Shaping a minibinder against a peptide transporter ATPase

An arginine on a loop, with leucines and a tyrosine nearby, is the landmark of this site. It belongs to our target, the ATPase component of an ABC-type dipeptide/oligopeptide/nickel transport system from Corynebacterium.

The target sequence: MDDVTLSYGSSAAVHVPHLEILPGTLTAVVGASGSGKTTLAKAIGGFDSQQLGVCGTVKRTGTIGFVAQDSFGVLNPLRRVDKQIALTAGSLPAAHQLLSAVKLAPHLHSRYPLQLSGGQRQRAAIAFALGVQPHLLLADEITSALDPIATSEIVYTLRELVAESKKTNNPMSVLFITHDLAAARALCPAVITMHPSETGTGYVAQYEREWQ

The starting minibinder, 94 residues long: SKKYEKIMIKYIEVKESGKMKNHPLFIKLYKLDQEQKKLDDRLILYNAKALQAKRFQPEKLDYYNKIIKKIKKELKVLHKKFMKVFKKFEKVLQ

In silico complex, binder last:
Amino acid sequence: MDDVTLSYGSSAAVHVPHLEILPGTLTAVVGASGSGKTTLAKAIGGFDSQQLGVCGTVKRTGTIGFVAQDSFGVLNPLRRVDKQIALTAGSLPAAHQLLSAVKLAPHLHSRYPLQLSGGQRQRAAIAFALGVQPHLLLADEITSALDPIATSEIVYTLRELVAESKKTNNPMSVLFITHDLAAARALCPAVITMHPSETGTGYVAQYEREWQ
Amino acid sequence: SKKYEKIMIKYIEVKESGKMKNHPLFIKLYKLDQEQKKLDDRLILYNAKALQAKRFQPEKLDYYNKIIKKIKKELKVLHKKFMKVFKKFEKVLQ
Repeated sequence: MDDVTLSYGSSAAVHVPHLEILPGTLTAVVGASGSGKTTLAKAIGGFDSQQLGVCGTVKRTGTIGFVAQDSFGVLNPLRRVDKQIALTAGSLPAAHQLLSAVKLAPHLHSRYPLQLSGGQRQRAAIAFALGVQPHLLLADEITSALDPIATSEIVYTLRELVAESKKTNNPMSVLFITHDLAAARALCPAVITMHPSETGTGYVAQYEREWQ
Repeated sequence: SKKYEKIMIKYIEVKESGKMKNHPLFIKLYKLDQEQKKLDDRLILYNAKALQAKRFQPEKLDYYNKIIKKIKKELKVLHKKFMKVFKKFEKVLQ
């Protein structure tokens, strides 16, 4: 993105001076609630609202995966985890490989999401998003409802997934949207910080390849 | 809804126990569950198609969204039907 403005109606909501997500990278999006983090993430992913005005230069490549804060927004709570993933992954064995890659114990693969803990459901939701073999995984506040131990396990799992993807011809990048700065720093070398605009309206997304 | 989820949890427990498999109301619930499963599976596939179409094939997005809307309408009808039948079945469970 170069000199991009995201707006609703005539009001500018987010300005992006420059942003580039390289293959096989992890980038955090941090800032106050209501600062446009989710709006920015959706614009990067190319599934933003039709009501969102986009000005400037945007280039997007590759497939995307999306993991919502509410895992029941992605997984049907009343269908088996493994069979849902198999629909996009192409087979039940492929679904089980993805579930193992996110460190979900094998006896849990055939469970319903309602039979899983919050952390287990988020692992299953990540595995579901991996079924399309994404080039970019958008993780929107996926740790906000989890305890610190479950959060650390998700962070480590995402780091591992990116590292393993870099051994392939199609490395995966992660965009990690969070208000948890400790998790963001632990997972992501690069950061997008949402700052209030100097004009007093909307926010500016400041991209940095490293913290401070 | 949360009411439907609570009903489905109870249904799943009964289904897994196997105790009521021959009861006429349970057989009806099972048929409705299988119809819902077919629609749930189609919804997953079309949602995945729509997500990628927003980026690469925006001309197909309207077609996928129409199918998704139709599936959601059909599920709404089936969910209501399921809940009505389950309410009768719940009296039998006592």

Every structure here is computed, and every effect on binding is judged from those models rather than measured.

At the start, the binder's first helix rests against target Leu78, Tyr112 and Leu114. On its second helix, Asp33 and Asp40 form salt bridges with the target's loop arginine, Arg79. Farther along, binder Ile44 sits against target Gln84, Leu87 and Phe128, and binder Arg55 hydrogen bonds to the target's backbone. Each round edits the current lead, meaning the best design so far.

Does a variant with K37W, L51M and R55Y gain or lose affinity? It is predicted to lose a great deal. The pose shifts, and binder Tyr55 lies against target Phe66, giving up the arginine's hydrogen bonds to the backbone of Gly45, Thr61 and Gly62. Binder residue 51 moves from target Phe47 to Asp70 and Val74, while the new tryptophan reaches target Lys83 and the Arg79 backbone. No single edit can take the blame.

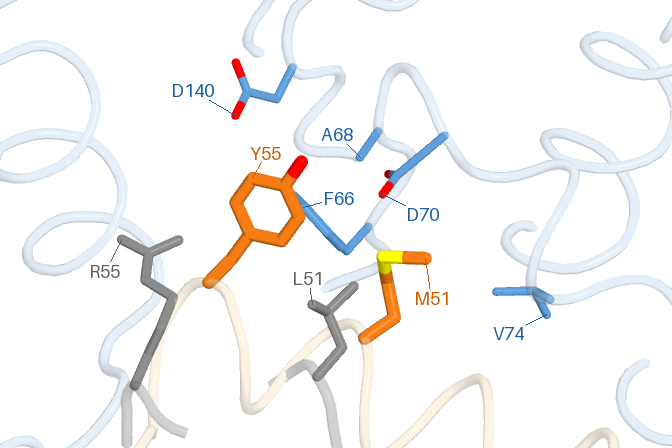
R55Y and L51M near target Phe66, Asp70 and Val74, with the old binder laid onto the new pose, old side chains gray, new ones orange and target residues blue. The close-ups each come from a single predicted structure, whose polar contacts are dashed; the description keeps to bonds found in a majority of the models.

Does I44M compromise binding? Yes, modelled binding is compromised. Methionine keeps the isoleucine's target partners and adds Val74 and Leu75, but the binder shifts, and its Leu51 and Lys54 come away from target Phe47. The longer side chain may fit only by moving the helix.

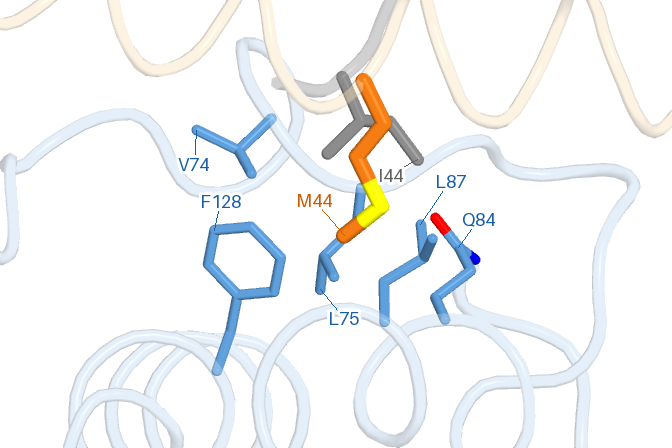
I44M among target Val74, Leu75, Gln84, Leu87 and Phe128, with the old binder laid onto the new pose.

How does predicted affinity change with I44F? It falls steeply, and the binder no longer has a reliable placement. A rigid aromatic ring is probably too bulky for the spot isoleucine fills beside target Leu87 and Phe128.

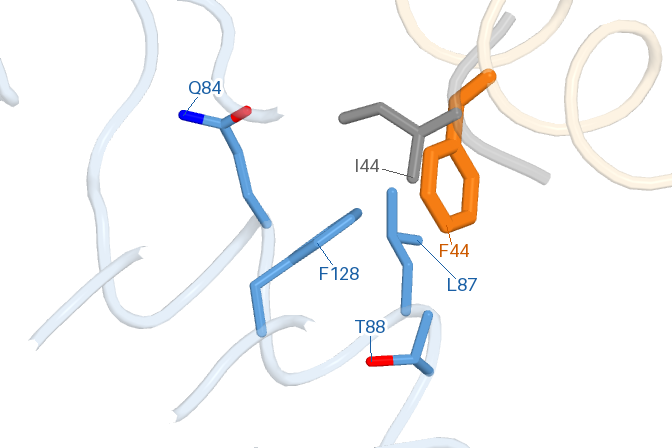
I44F with target Gln84, Leu87, Thr88 and Phe128.

Do Q36W, D40Y and K54T undermine what the current lead does well? Yes, severely: the prediction yields no convincing complex. In the lead, binder Gln36 only grazes target Arg79, and binder Lys54 leans on target Phe47. Binder Asp40 both pairs with target Arg79 and hydrogen bonds to Asn76, so losing its charge is a plausible cause, though the round does not isolate it.

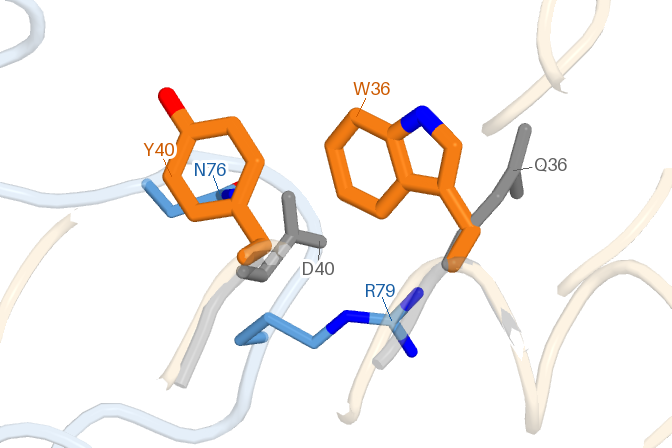
D40Y and Q36W near target Asn76 and Arg79, with the variant laid onto the earlier pose.

Do E16A, D41W and R55L damage binding? They do; predicted binding suffers. Binder residue 16 loses only faint contacts, and Trp41 extends from target Leu87 to Arg79 and Lys83. Binder Leu55 meets target Lys42 and Phe66 in a shifted pose, but its side chain cannot make the arginine's hydrogen bonds. Lost packing against target Phe47 and Leu114 may also contribute.

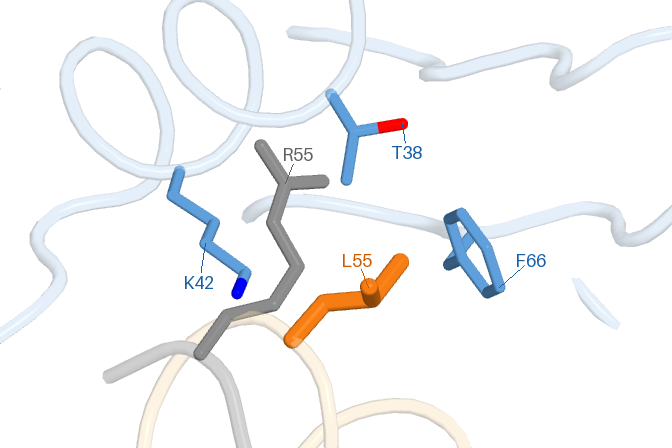
R55L near target Thr38, Lys42 and Phe66, with the old binder laid onto the new pose.

Could I44S, L45K and R55P cost the binder some of its grip? Yes, the modelled grip loosens drastically, leaving no trustworthy pose. The edits remove hydrophobic side chains that cover target Leu87 and swap a hydrogen-bonding arginine for proline, which tends to break helices. Any of these could be responsible.

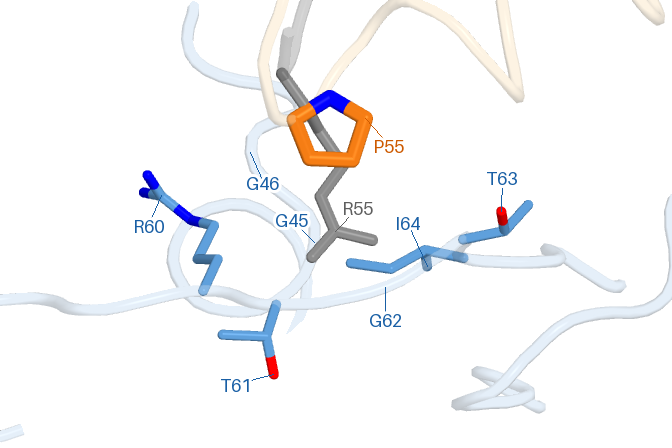
R55P with target Gly45, Gly46 and the stretch from Arg60 to Ile64.

Does the Q36E variant gain or lose affinity? Neither; predicted affinity is conserved, and the lead stays. Glutamate, like glutamine, only brushes target Arg79, apparently too lightly for the added charge to matter.

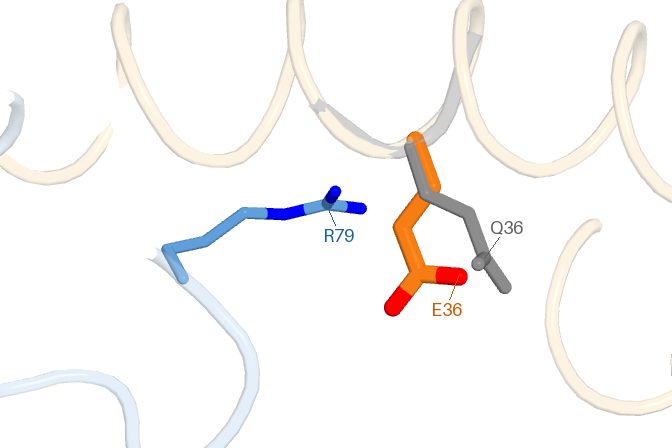
Q36E beside target Arg79.

Is binding compromised by E5N? No, it is expected to remain intact. On the first helix, binder residue 5 goes from skimming target Pro77 to resting on Leu114, and binder Lys54 gains a hydrogen bond to the target's Phe47 backbone. These contacts bring no clear advantage, so the edit is not kept.

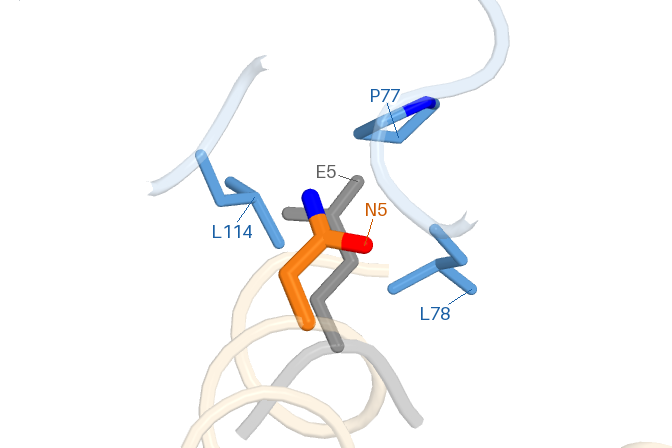
E5N with target Pro77, Leu78 and Leu114.

What happens to predicted affinity with R55Y alone? It holds steady, and the starting design remains the lead. The binder shifts, trading the arginine's backbone hydrogen bonds for tyrosine packing against target Phe66, Ala68 and Asp140. This suggests that the first round's loss involves K37W, L51M or the way the edits combine.

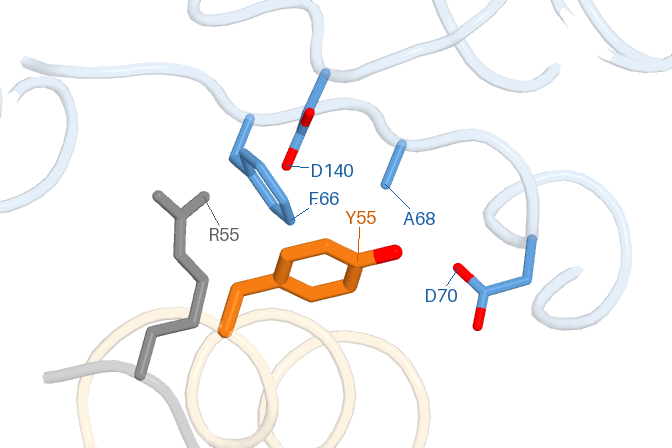
R55Y near target Phe66, Ala68 and Asp140, with the old binder laid onto the new pose.

Does K37E undermine the current lead's strengths? No, it is predicted to build on them, and this variant becomes the current lead. Binder residue 37 lies against target Arg79 both before and after. The likely difference is charge: a positive lysine near target Arg79 and Lys83 gives way to a negative glutamate that complements them.

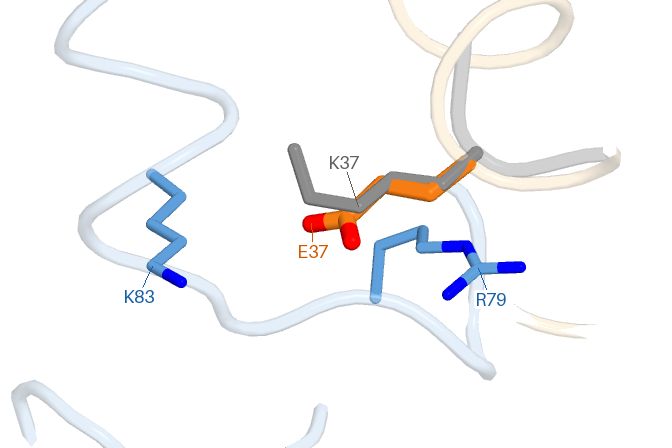
K37E with target Arg79 and Lys83.

Is binding damaged by I12V, D41K and R55N? It is; computed binding suffers badly. Binder Val12 and Lys41 still touch target Tyr112 and Leu87, respectively. The shorter Asn55 bonds to the target backbone at Gly46 instead of Thr61 and Gly62, and neighboring contacts drop away as the pose shifts. Lys41 also brings positive charge toward a positive part of the target, which may add to the cost.

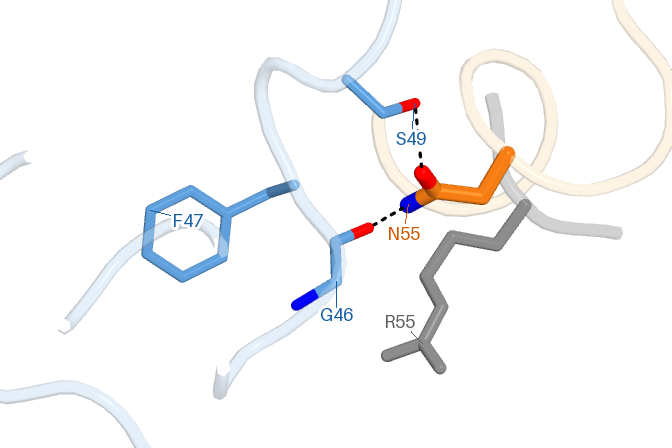
R55N near target Gly46, Phe47 and Ser49, with the old binder laid onto the new pose.

Could E37T, L51M and F56Q weaken the binder's grip? Yes, the predicted grip loosens greatly. Binder Thr37 still meets target Arg79 but has no charge, and binder Gln56 loses the phenylalanine's hold on target Gly62 and Thr63. In the shifted pose, binder Met51 keeps target Phe47 and adds Val132. The missing acid and ring are both reasonable suspects.

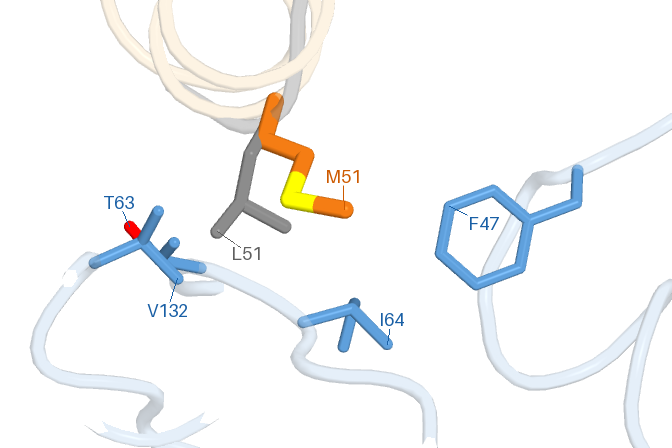
L51M near target Phe47, Thr63, Ile64 and Val132, with the old binder laid onto the new pose.

Is affinity gained or lost with I44T, L51A and Q52M? It is gained in the model, and all three edits join K37E in the current lead. Binder Thr44 keeps the packing against target Leu87 and Phe128 while hydrogen bonding to Gln84. The small Ala51 lets go of target Phe47, and binder Met52 settles on target Phe47 and Phe66, giving up the glutamine's bond to the Ile64 backbone. The pose shifts, bringing binder Arg55 to target Thr38. The edits may cooperate, but their separate shares are unknown.

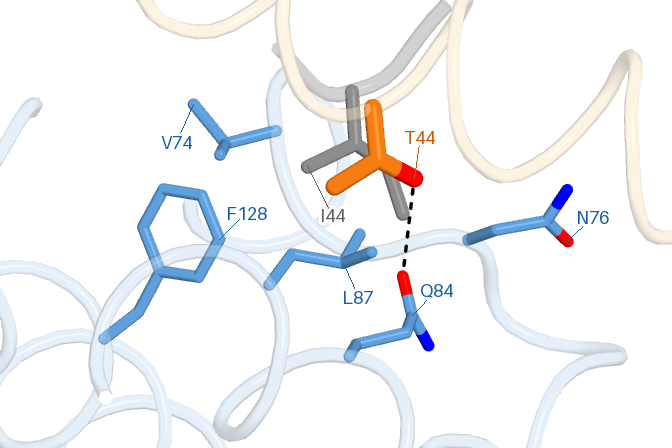
I44T near target Gln84, Leu87 and Phe128, with the old binder laid onto the new pose.

Does R55K compromise binding? No, modelled binding is intact, though the lead keeps its arginine. Lysine drops the contact with target Phe66 but preserves the hydrogen bond to Thr38 and the salt bridge with Asp140. Either long, positive side chain seems to serve in this pose.

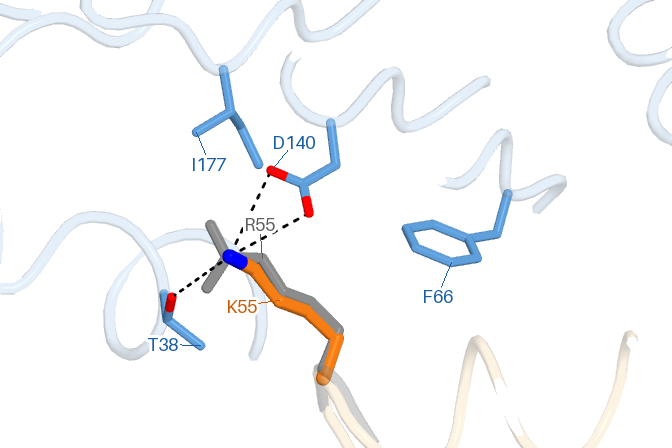
R55K with target Thr38, Phe66, Asp140 and Ile177.

How does predicted affinity respond to K15W, T44V and E59N? It stays level, and the lead is unchanged. Binder residues 15 and 59 lose only glancing contacts with target Tyr112 and Ser49. Valine, similar to threonine in shape, still fits against target Leu87 and Phe128 but cannot hydrogen bond to Gln84. Size may therefore count for more than that bond at binder position 44.

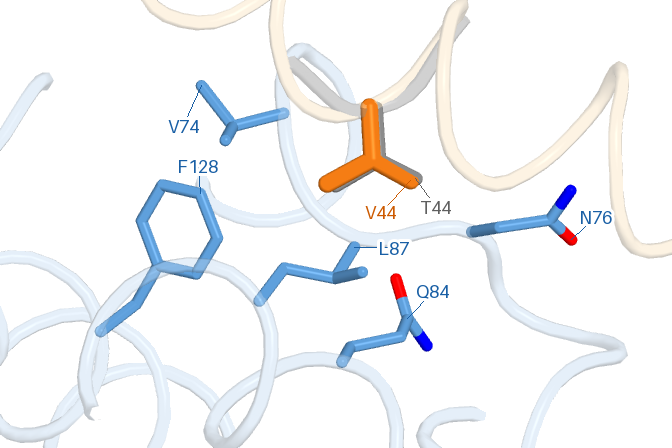
T44V with target Gln84, Leu87 and Phe128.

Do I9F, D41A and T44R undermine what the current lead achieves? Yes, by a wide predicted margin. Binder Phe9 sits more closely on target Leu78 and Leu114, and Ala41 still touches target Leu87. But binder Arg44 abandons target Gln84 and Phe128 for Asn76, and binder Asp40 loses its salt bridge with target Arg79. A long, positive side chain one helical turn from that aspartate could plausibly disturb the pairing.

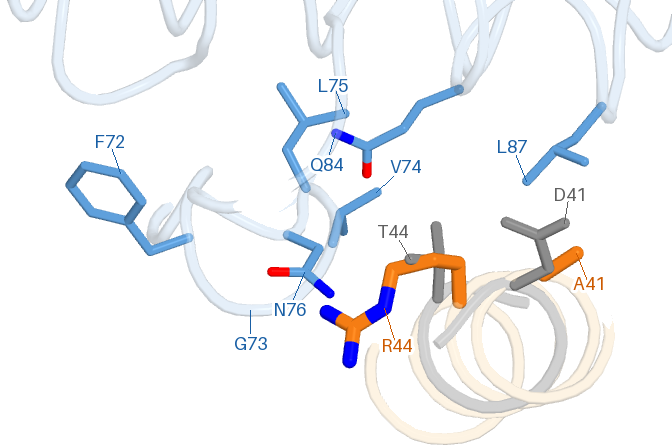
T44R and D41A with target Val74, Asn76, Gln84 and Leu87.

Do D33E, N47S and E59T damage binding? They do; predicted binding suffers heavily. Binder residues 47 and 59 hardly reach the target to begin with. The longer Glu33 leaves target Arg79 to hydrogen bond with Tyr112, and binder Asp40 loses its salt bridge too. Binder Glu37 and Asp41 pair with the arginine instead, which hints that the placement of the acids matters as well as their charge.

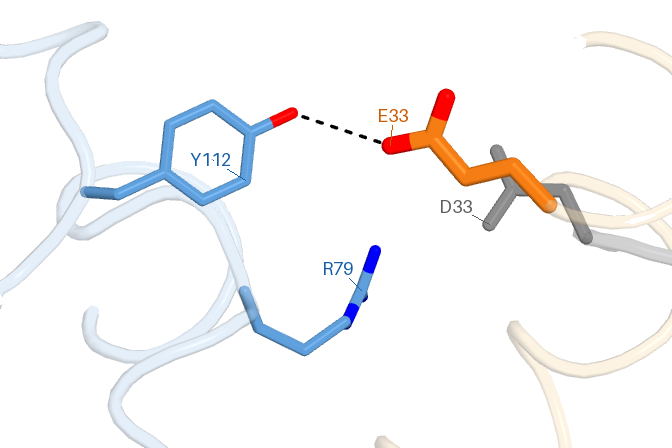
D33E with target Arg79 and Tyr112.

Could I12F cost the binder some grip? No, the computed grip stays as before, and the edit is not carried forward. Phenylalanine rests against target Tyr112 as isoleucine does, suggesting room for a larger hydrophobic group. Binder Asp33 loses its backbone hydrogen bond to target Arg79 without evident cost.

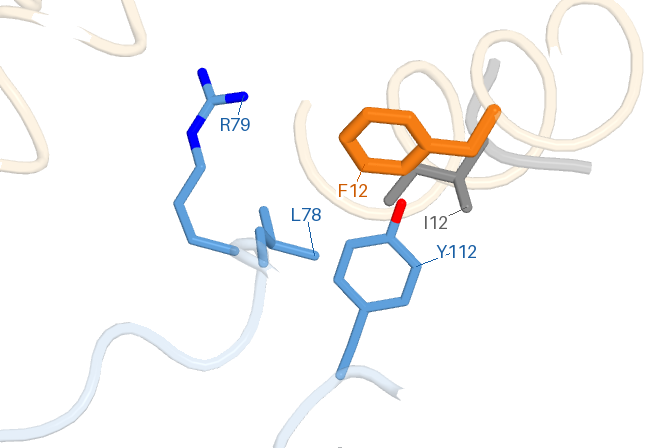
I12F with target Leu78, Arg79 and Tyr112.

The best design overall carries K37E, I44T, L51A and Q52M. It has a confidently modelled interface and is predicted to bind far better than the starting design.

Its sequence: SKKYEKIMIKYIEVKESGKMKNHPLFIKLYKLDQEQEKLDDRLTLYNAKAAMAKRFQPEKLDYYNKIIKKIKKELKVLHKKFMKVFKKFEKVLQ

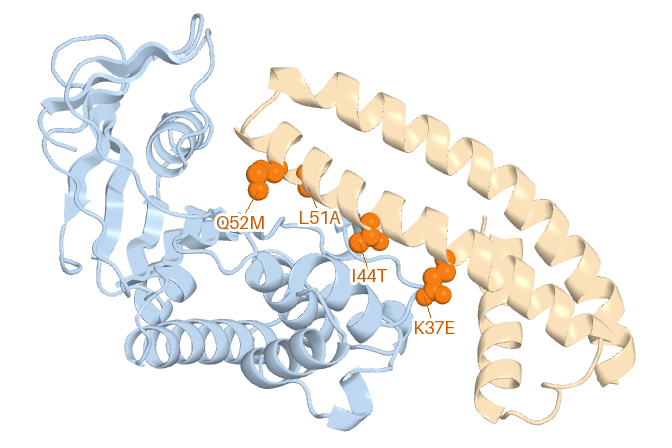
The whole final complex, with the target pale blue, the binder pale orange and side chains that differ from the start as orange spheres.

So what does this target want? The predictions favor a line of acids on the binder's second helix: Asp33 and Asp40 paired with target Arg79, and Glu37 lying against that arginine while bridging to target Lys83. K37E is the only gain traced to a single edit, and an extra acid at binder position 36 adds nothing clear.

At binder position 44, they favor a compact, branched side chain such as threonine or valine against target Leu87 and Phe128, supported by binder Asp41, Leu45 and Ala48. Toward the helix's end, the best model covers target Phe47 and Phe66 with the binder's hydrophobic Met52 and Phe56, while arginine or lysine at position 55 reaches target Thr38 and Asp140. On the first helix, binder Tyr4, Glu5 and Met8 cover target Leu78, and position 12 accepts isoleucine or phenylalanine against target Tyr112.

The predictions argue against long or bulky side chains at binder position 44 and against keeping lysine at 37. They also suggest caution about replacing binder Asp33, Asp40 or Phe56, or adding lysine or proline to the second helix's binding face, although those warnings come from rounds with several edits at once.